Q: The target is a bacterial histidine kinase, with this sequence: MDEASIAAAILSGPDAIIAADRDGVVTFWNAGAQRIFGFTAEQAVGESLDLIIPERLRARHWAGWKQVMATGQSRYGTGDLLAVPALRQDGTRISVEFTIHPLRDENGDMAGFAATLRDVTARFEETRQLRRQLAALS

The starting minibinder has this sequence: SEREKEDRLIERIEKLVENNPKARKKFEEVVRKIEKGEDPLGNILPEELEMFRKSVRPSEKFGDPFVFLYHMDAELLEKLLKLLQ

Predicted structure:
Amino acid sequence: MDEASIAAAILSGPDAIIAADRDGVVTFWNAGAQRIFGFTAEQAVGESLDLIIPERLRARHWAGWKQVMATGQSRYGTGDLLAVPALRQDGTRISVEFTIHPLRDENGDMAGFAATLRDVTARFEETRQLRRQLAALS
Amino acid sequence: SEREKEDRLIERIEKLVENNPKARKKFEEVVRKIEKGEDPLGNILPEELEMFRKSVRPSEKFGDPFVFLYHMDAELLEKLLKLLQ
């Protein structure tokens, strides 16, 4: 089993994987991303990550993105599991957990990011409901 | 709708923190507690707190410190707003 075969299996697997260039333009979008967000690869590749970012968060997202690209300093690439709200194609807000890693070119310069993501909306909604049920008992 | 109510509360919190130094100081302490795994409101379930911890800003120099609000329902948002006022 070589690395290329392993990579192909992971990229085509059930986990959502996306990548974007330095400008936040989508460069890769697998079947898992389509299941979570609704957009096909044809719809997403070449588009800004704005397509999955709630409008109210976009300005601060891009300010942070620019700083990460300029400094390399962030929780990105540390292996930390992070979480954000996101949008499906139909406008539904979801909760996603992700890890994100810098992509580098042949010279070692930042070329963008790749991420693996999970939709945790249902699990987190169950936890909210539990808290509300406990509050109702007190 | 419940989403619209949540979004209005989030906007109120964001504006309060951005425009009021005392609210900003209190908000920064809330963020620090979440980062340490401490419950700043007294009624957050452990799994919720962990979600909020995953969603606090990616670094002190940049990033959106308000992201964790988007995982809160109206009950938690109202409680936070009262704490900040």
């Amino acid at each position: 089993m070589d690395e290329a075969s392993i990579a192909a299996a992971i990229l085509s697997g059930p986990d959502a994987i996306i990548a974007a260039d330095r400008d936040g333009v989508v460069t890769f979008w697998n079947a898992g991303a389509q299941r979570i967000f609704g957009f096909t690869a044809e719809q997403a590749v070449g588009e800004s990550l704005d397509l999955i970012i709630p409008e109210r968060l976009r300005a601060r997202h891009w300010a942070g993105w620019k700083q990460v690209m300029a400094t390399g300093q962030s929780r990105y690439g540390t292996g930390d599991l992070l979480a954000v709200p996101a949008l499906r194609q139909d406008g539904t807000r979801i909760s996603v957990e992700f890890t994100i890693h810098p992509l580098r070119d042949e010279n070692g310069d930042m070329a963008g990011f790749a991420a693996t993501l999970r939709d945790v909306t249902a699990r987190f909604e169950e936890t909210r409901q539990l808290r509300r049920q406990l509050a109702a008992l007190s | 709708s419940e989403r619209e109510k949540e979004d209005r509360l989030i906007e109120r919190i964001e504006k309060l923190v951005e425009n009021n130094p005392k609210a900003r100081k209190k908000f920064e302490e809330v963020v620090r507690k979440i980062e340490k795994g401490e419950d700043p409101l007294g009624n957050i379930l452990p799994e919720e707190l962990e979600m909020f911890r995953k969603s606090v800003r990616p670094s002190e120099k940049f990033g959106d410190p308000f992201v964790f609000l988007y995982h809160m329902d109206a009950e938690l948002l109202e409680k936070l707003l009262k704490l900040l006022q």

A: All structures and outcomes here are computed rather than measured, with each effect drawn from comparing predicted interfaces.

Q: The first candidate combines Asp7Trp and Asp64Lys. In the binder, Asp7 in helix 1 forms a salt bridge with target Arg93, and loop residue Asp64 forms one with target Arg60. Does this variant bind more tightly than the start?

A: No, predicted binding is much weaker, so the start remains the working design. Trp7 lies against target Arg56, Lys64 hardly reaches Arg60, and both bridges are gone. Removing acids and adding a positive charge probably suits this arginine-rich patch poorly, though neither replacement can be blamed individually.

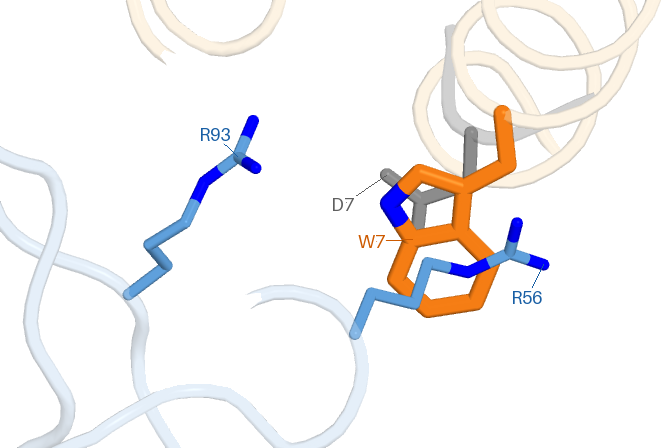
Asp7Trp is shown with the old side chain in gray, the new one in orange, and target Arg56 and Arg93 in blue. Each close-up shows one of several predicted models, with close polar atoms joined by dashes; the text goes by what most predictions agree on, which may be fewer bonds.

Q: Binder Glu48, in helix 3, rests against target Phe124 and Thr127 and forms a salt bridge with Arg131. What would you expect from Glu48Ala?

A: Expect weaker binding, so Glu48 stays. Alanine only grazes Thr127, and binder Asp73 loses its bridge to target Arg132. A methyl group likely lacks the reach and charge that suit this target helix.

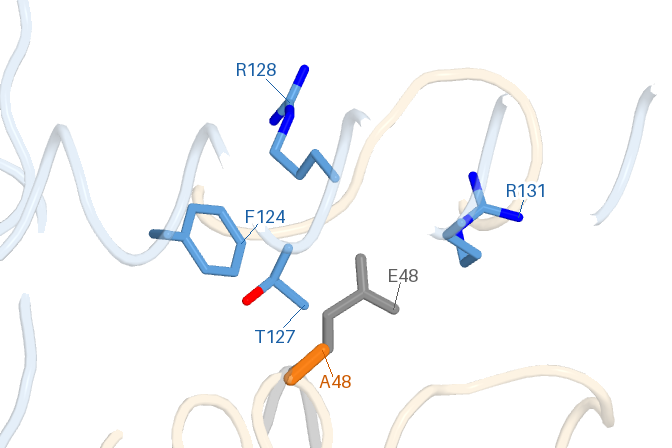
Glu48Ala is shown with target Phe124, Thr127, Arg128 and Arg131.

Q: Binder His71, in helix 4, touches target Val84, Pro85 and Phe124, with a hydrogen bond to Ser95 and a backbone hydrogen bond to Arg128. Does the His71Phe variant hold on as well as before?

A: Yes, and it is predicted to hold on better, so Phe71 enters the working design. Both hydrogen bonds go, but the ring sits among target Ala83, Val84, Pro85, Ser95 and Phe124. This largely nonpolar pocket seems to prefer a hydrophobic ring to a polar one.

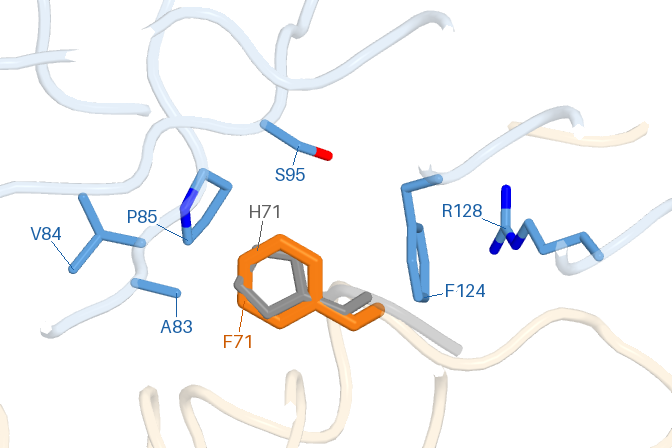
His71Phe is shown amid target Ala83, Val84, Pro85, Ser95, Phe124 and Arg128.

Q: In binder helix 3, Arg57 only brushes target Asp80 and Leu82, and Pro58 scarcely meets target Tyr76. Is Arg57Gln with Pro58Met a gain or a loss?

A: Seemingly neither in the predictions, and the pair is set aside. Gln57 remains marginal, while Met58 settles against target Leu82, Val84 and Phe98. Reaching that hydrophobic patch is apparently not enough in this combination.

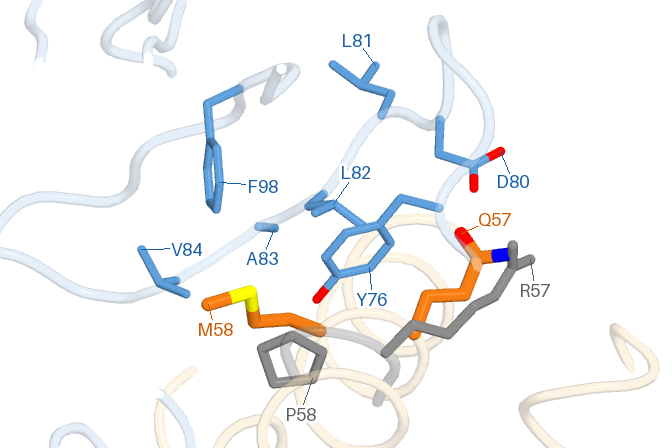
Arg57Gln and Pro58Met appear with target Tyr76, Asp80, Leu82, Val84 and Phe98.

Q: Binder Leu76, in helix 5, leans on target Arg131. Does Leu76Gln bind more tightly than the working design?

A: No, modelled binding is essentially unchanged, and leucine stays. Glutamine keeps the contact and adds a hydrogen bond to Arg131, which may merely substitute for bonds to water.

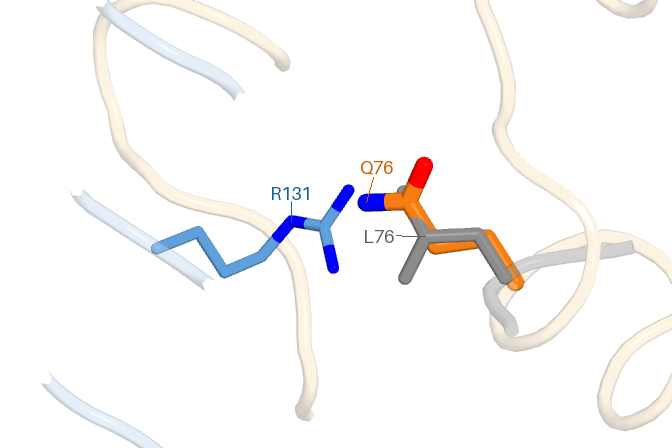
Leu76Gln is shown beside target Arg131.

Q: Binder Glu60, in helix 3, touches target Ser74, forms a salt bridge with target Arg75 and hydrogen-bonds to its backbone. What would you expect from Glu60Arg?

A: Expect roughly unchanged binding, with no update to the working design. The arginine finds no lasting partner on the target, which suggests that the glutamate's contacts with this loop contribute little overall.

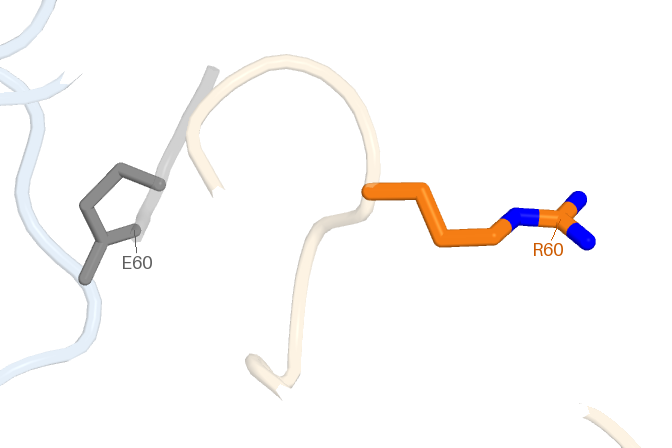
Glu60Arg is shown with the old binder overlaid on the new pose and no target residue near enough to draw.

Q: Met72, in a binder loop, only skims target Arg128. Does Met72Trp hold on as well as before?

A: No, it is predicted to hold on far less well, so methionine stays. Tryptophan also just skims Arg128, and binder helix 3 even gains some contacts. The contacts do not explain this loss.

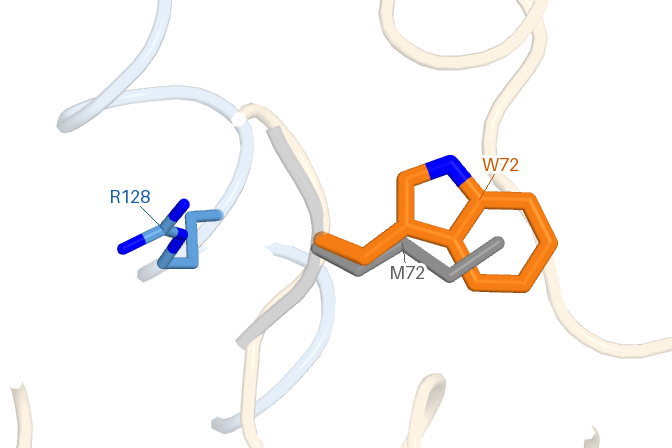
Met72Trp is shown near target Arg128.

Q: Back in binder helix 3, Pro58 hardly reaches target Tyr76, and Lys61 has no stable target contact. Is Pro58Tyr with Lys61Ile a gain or a loss?

A: A predicted gain, and both join Phe71 in the working design. Tyr58 hydrogen-bonds to target His61 and lies against Val84 and Phe98, while Ile61 meets target Tyr76 and Leu82. Binder Phe62 also reaches target Trp65 and Val68, and binder Arg57 bonds to the backbone of target Leu81. Broader hydrophobic coverage is a plausible reason, although this candidate cannot divide the credit.

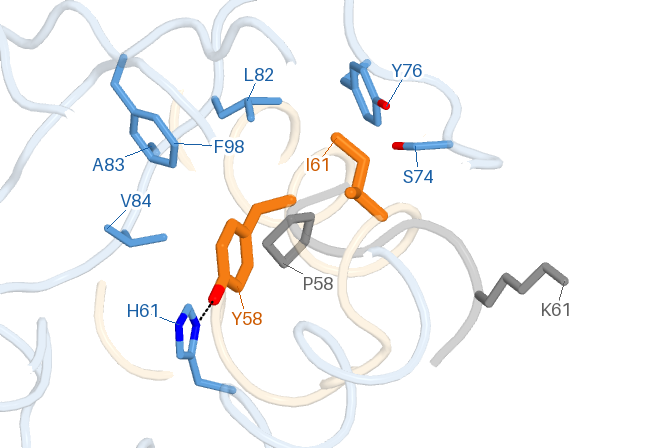
Pro58Tyr and Lys61Ile appear with target His61, Tyr76, Leu82, Val84 and Phe98, the old binder overlaid on the new pose.

Q: Binder Val67, in helix 4, sits against target Val84. Does Val67Tyr bind more tightly than the working design?

A: No, computed binding is weaker, and valine is retained. Tyrosine keeps Val84 and adds target Leu57, so the contacts alone do not account for the loss. The ring may be too bulky or polar for a site that accommodates valine.

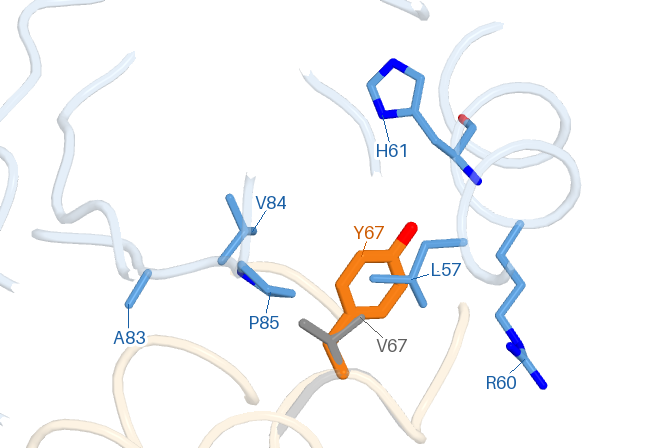
Val67Tyr is shown with target Leu57, Arg60, His61, Ala83, Val84 and Pro85.

Q: Binder Glu48 and Asp64 form salt bridges with target Arg131 and Arg60, respectively. What would you expect from Glu48Trp together with Asp64Trp?

A: Expect much weaker binding, so neither is kept. Trp48 spreads over target Phe124, Thr127, Arg128 and Arg131, hydrogen-bonding to Thr127, and Trp64 meets target Leu57 and Arg60. Both bridges vanish, and binder Leu45, Glu47 and Leu76 lose contacts. Bulk probably cannot stand in for the charge at position 48, which would fit Glu48Ala, but Trp64 may share the blame.

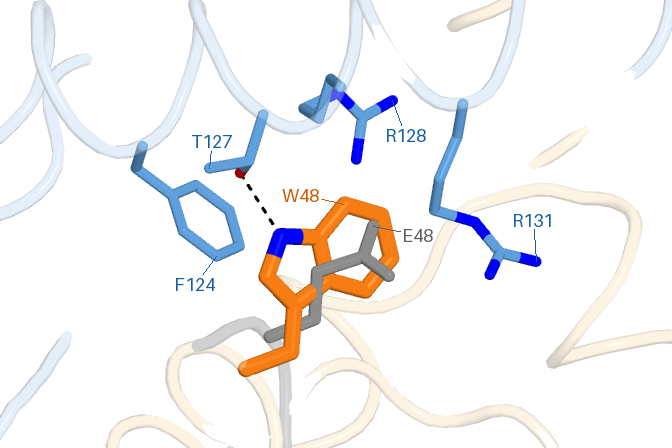
Glu48Trp is shown against target Phe124, Thr127, Arg128 and Arg131.

Q: In binder helix 4, Phe66 rests on target Arg60, while Tyr70 hydrogen-bonds to target Arg56 and touches Leu57, Pro85 and Arg93. With Phe66Leu and Tyr70Leu, does the binder hold on as well?

A: No, it is predicted to hold on less well, and both rings stay. Leu66 has no persistent contact. Leu70 still touches Arg56, Leu57 and Pro85 and makes a backbone hydrogen bond to Arg93, but the bond to Arg56 disappears, as do salt bridges from binder Asp7 and Glu14. Aromatic faces often sit well against arginine, so either ring could matter.

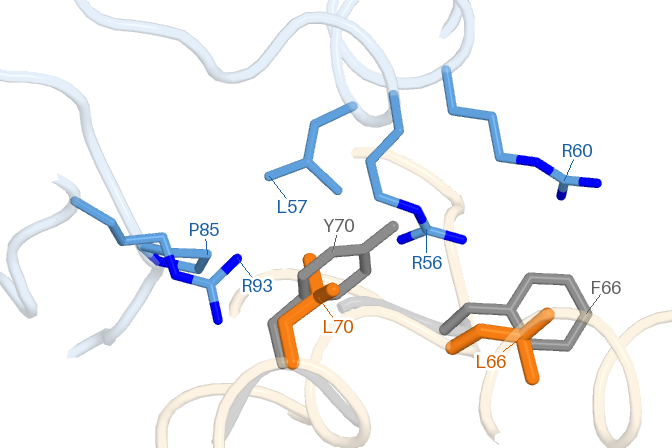
Phe66Leu and Tyr70Leu appear with target Arg56, Leu57, Arg60, Pro85 and Arg93.

Q: Binder loop residue Leu45 contacts target Thr127, Leu130 and Arg131, and Phe52 in helix 3 now only grazes target Phe124. Is Leu45Ala with Phe52Gln a gain or a loss?

A: Seemingly a wash, as modelled, so the working design stands. Ala45 keeps only Arg131, and Gln52 makes no regular contact. New contacts from binder Glu48 and Met51 may compensate, or the two large side chains may simply add little.

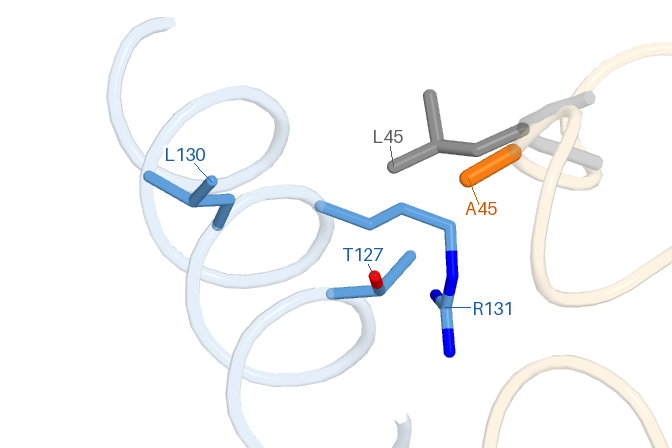
Leu45Ala is shown with target Thr127, Leu130 and Arg131.

Q: Binder Asp64 lies against target Arg60 and pairs with its charge. Does Asp64Asn bind more tightly?

A: No, predicted binding is essentially unchanged, and aspartate stays. Asparagine still touches Arg60 without the salt bridge. That bridge therefore looks dispensable, and the earlier losses involving position 64 more likely reflect the side chains introduced or the accompanying replacements.

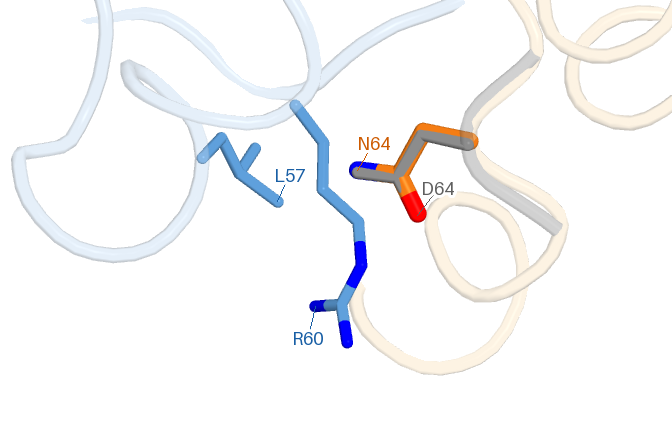
Asp64Asn is shown beside target Leu57 and Arg60.

Q: Binder Asp64 pairs with target Arg60, and binder Tyr70 bonds to target Arg56 while touching Leu57, Pro85 and Arg93. What would you expect from Asp64Leu with Tyr70His?

A: Expect weaker binding, so both are dropped. Leu64 touches target Arg60 and His61. His70 keeps Leu57 and Pro85 but hydrogen-bonds to Arg93 instead of Arg56, and binder Asp7 loses its bridge to Arg93. Both candidates lacking Tyr70 lose that bridge and fare worse, which suggests that tyrosine helps organize this patch, although neither isolates it.

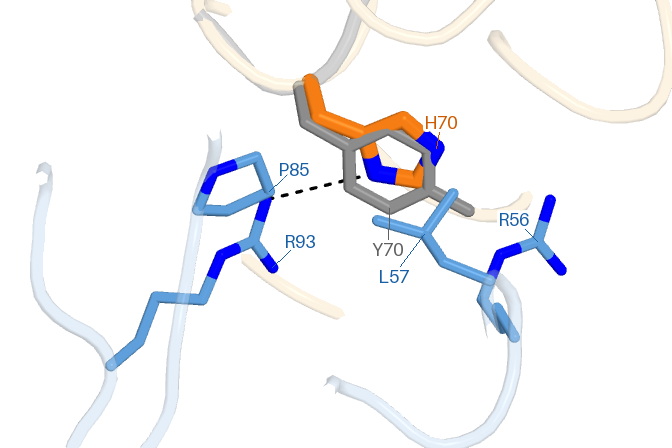
Tyr70His is shown with target Arg56, Leu57, Pro85 and Arg93.

Q: Binder Tyr58 hydrogen-bonds to target His61 and covers Val84 and Phe98. Does Tyr58Gln hold on as well as before?

A: Yes, just as well in the prediction, and tyrosine remains. Glutamine keeps Val84 and Phe98 without the hydrogen bond, so neither that bond nor the ring seems essential. Together with the neutral candidate containing Met58, this hints that Ile61 matters to the earlier gain, though Lys61Ile is not examined alone.

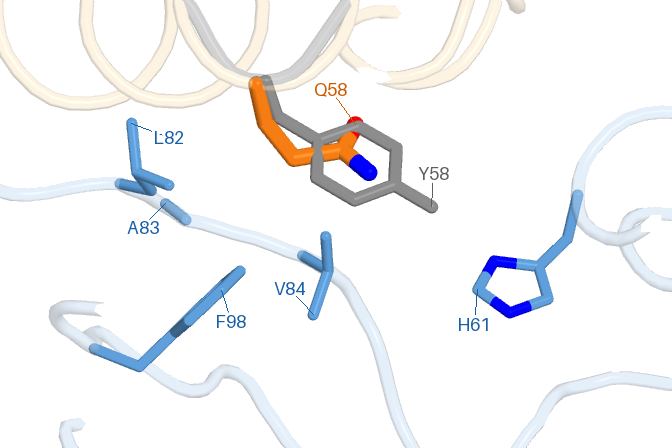
Tyr58Gln is shown with target His61, Leu82, Ala83, Val84 and Phe98.

Q: Binder Leu45 still lies along target Thr127, Leu130 and Arg131. Is Leu45Ala by itself a gain or a loss?

A: Seemingly neither, as computed, and it is not carried forward. Alanine only brushes Thr127 and Arg131, while binder Glu48, Met51 and Glu60 pick up contacts. As in the paired candidate, the interface seems able to manage without this leucine.

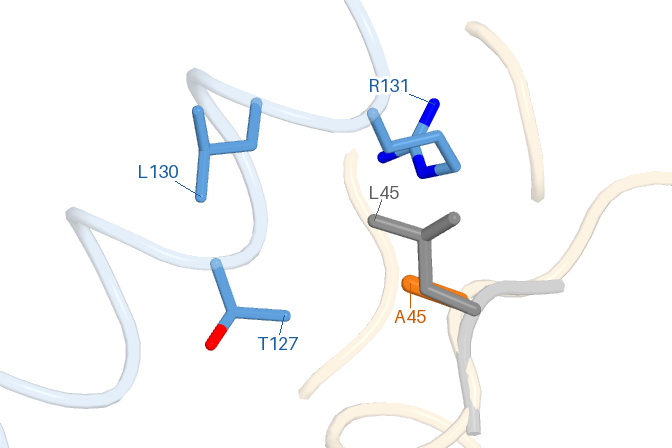
Leu45Ala appears beside target Thr127, Leu130 and Arg131.

Q: Binder loop residue Asp73 forms a salt bridge with target Arg131. Does Asp73Arg bind more tightly than the working design?

A: No, modelled binding is about the same, so aspartate stays. The new arginine loses the bridge and scarcely reaches target Arg128. Binder Glu48 and Glu75 also pair with Arg131, which may make this acid redundant.

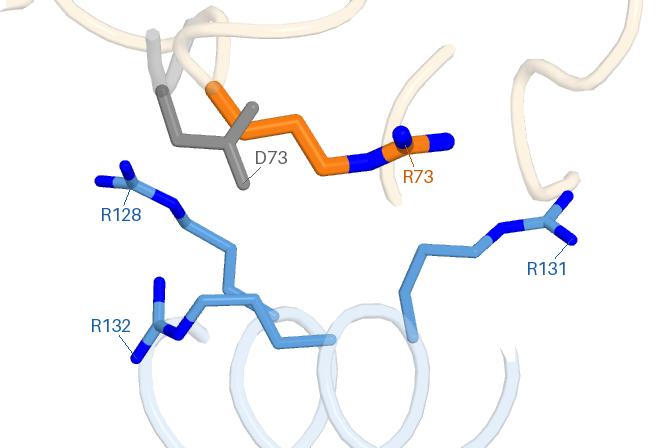
Asp73Arg is shown with target Arg128, Arg131 and Arg132.

Q: Which design is best overall?

A: The one carrying His71Phe, Pro58Tyr and Lys61Ile. Its interface is confidently modelled, and its predicted binding is far better than that of the start. Its sequence is: SEREKEDRLIERIEKLVENNPKARKKFEEVVRKIEKGEDPLGNILPEELEMFRKSVRYSEIFGDPFVFLYFMDAELLEKLLKLLQ

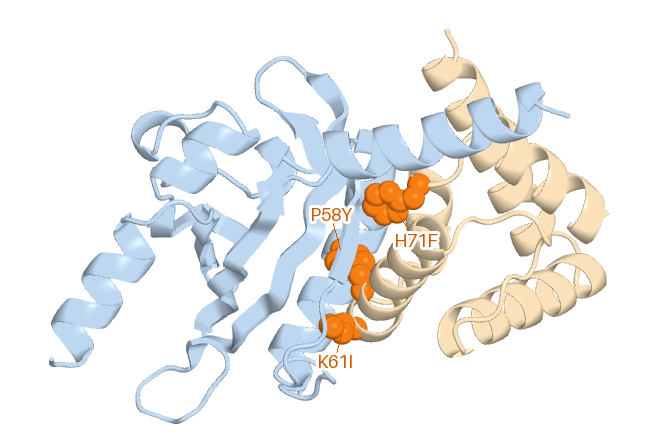
The final complex has the target in pale blue and the binder in pale orange, with Pro58Tyr, Lys61Ile and His71Phe as orange spheres.

Q: What does this target want from a binder?

A: The predictions favor hydrophobic coverage of the target's strands and their surroundings. That means phenylalanine at binder position 71, against target Ala83, Val84, Pro85 and Phe124. It also means isoleucine at 61, against target Tyr76 and Leu82, together with a side chain at 58 that reaches target Val84 and Phe98, where tyrosine and glutamine both serve.

Around that core, they favor glutamate at binder position 48 facing target Arg131, a compact valine at 67 and, on evidence from paired replacements only, Phe66 and Tyr70 beside the target's arginines. Binder positions 45, 52, 60, 73 and 76 tolerate the replacements tried, and 64 accepts aspartate or asparagine.

They disfavor alanine at 48, tyrosine at 67, tryptophan at 72, and exchanging pairs of arginine-facing acids for bulky or positive residues. An added contact or hydrogen bond does not by itself promise better predicted binding.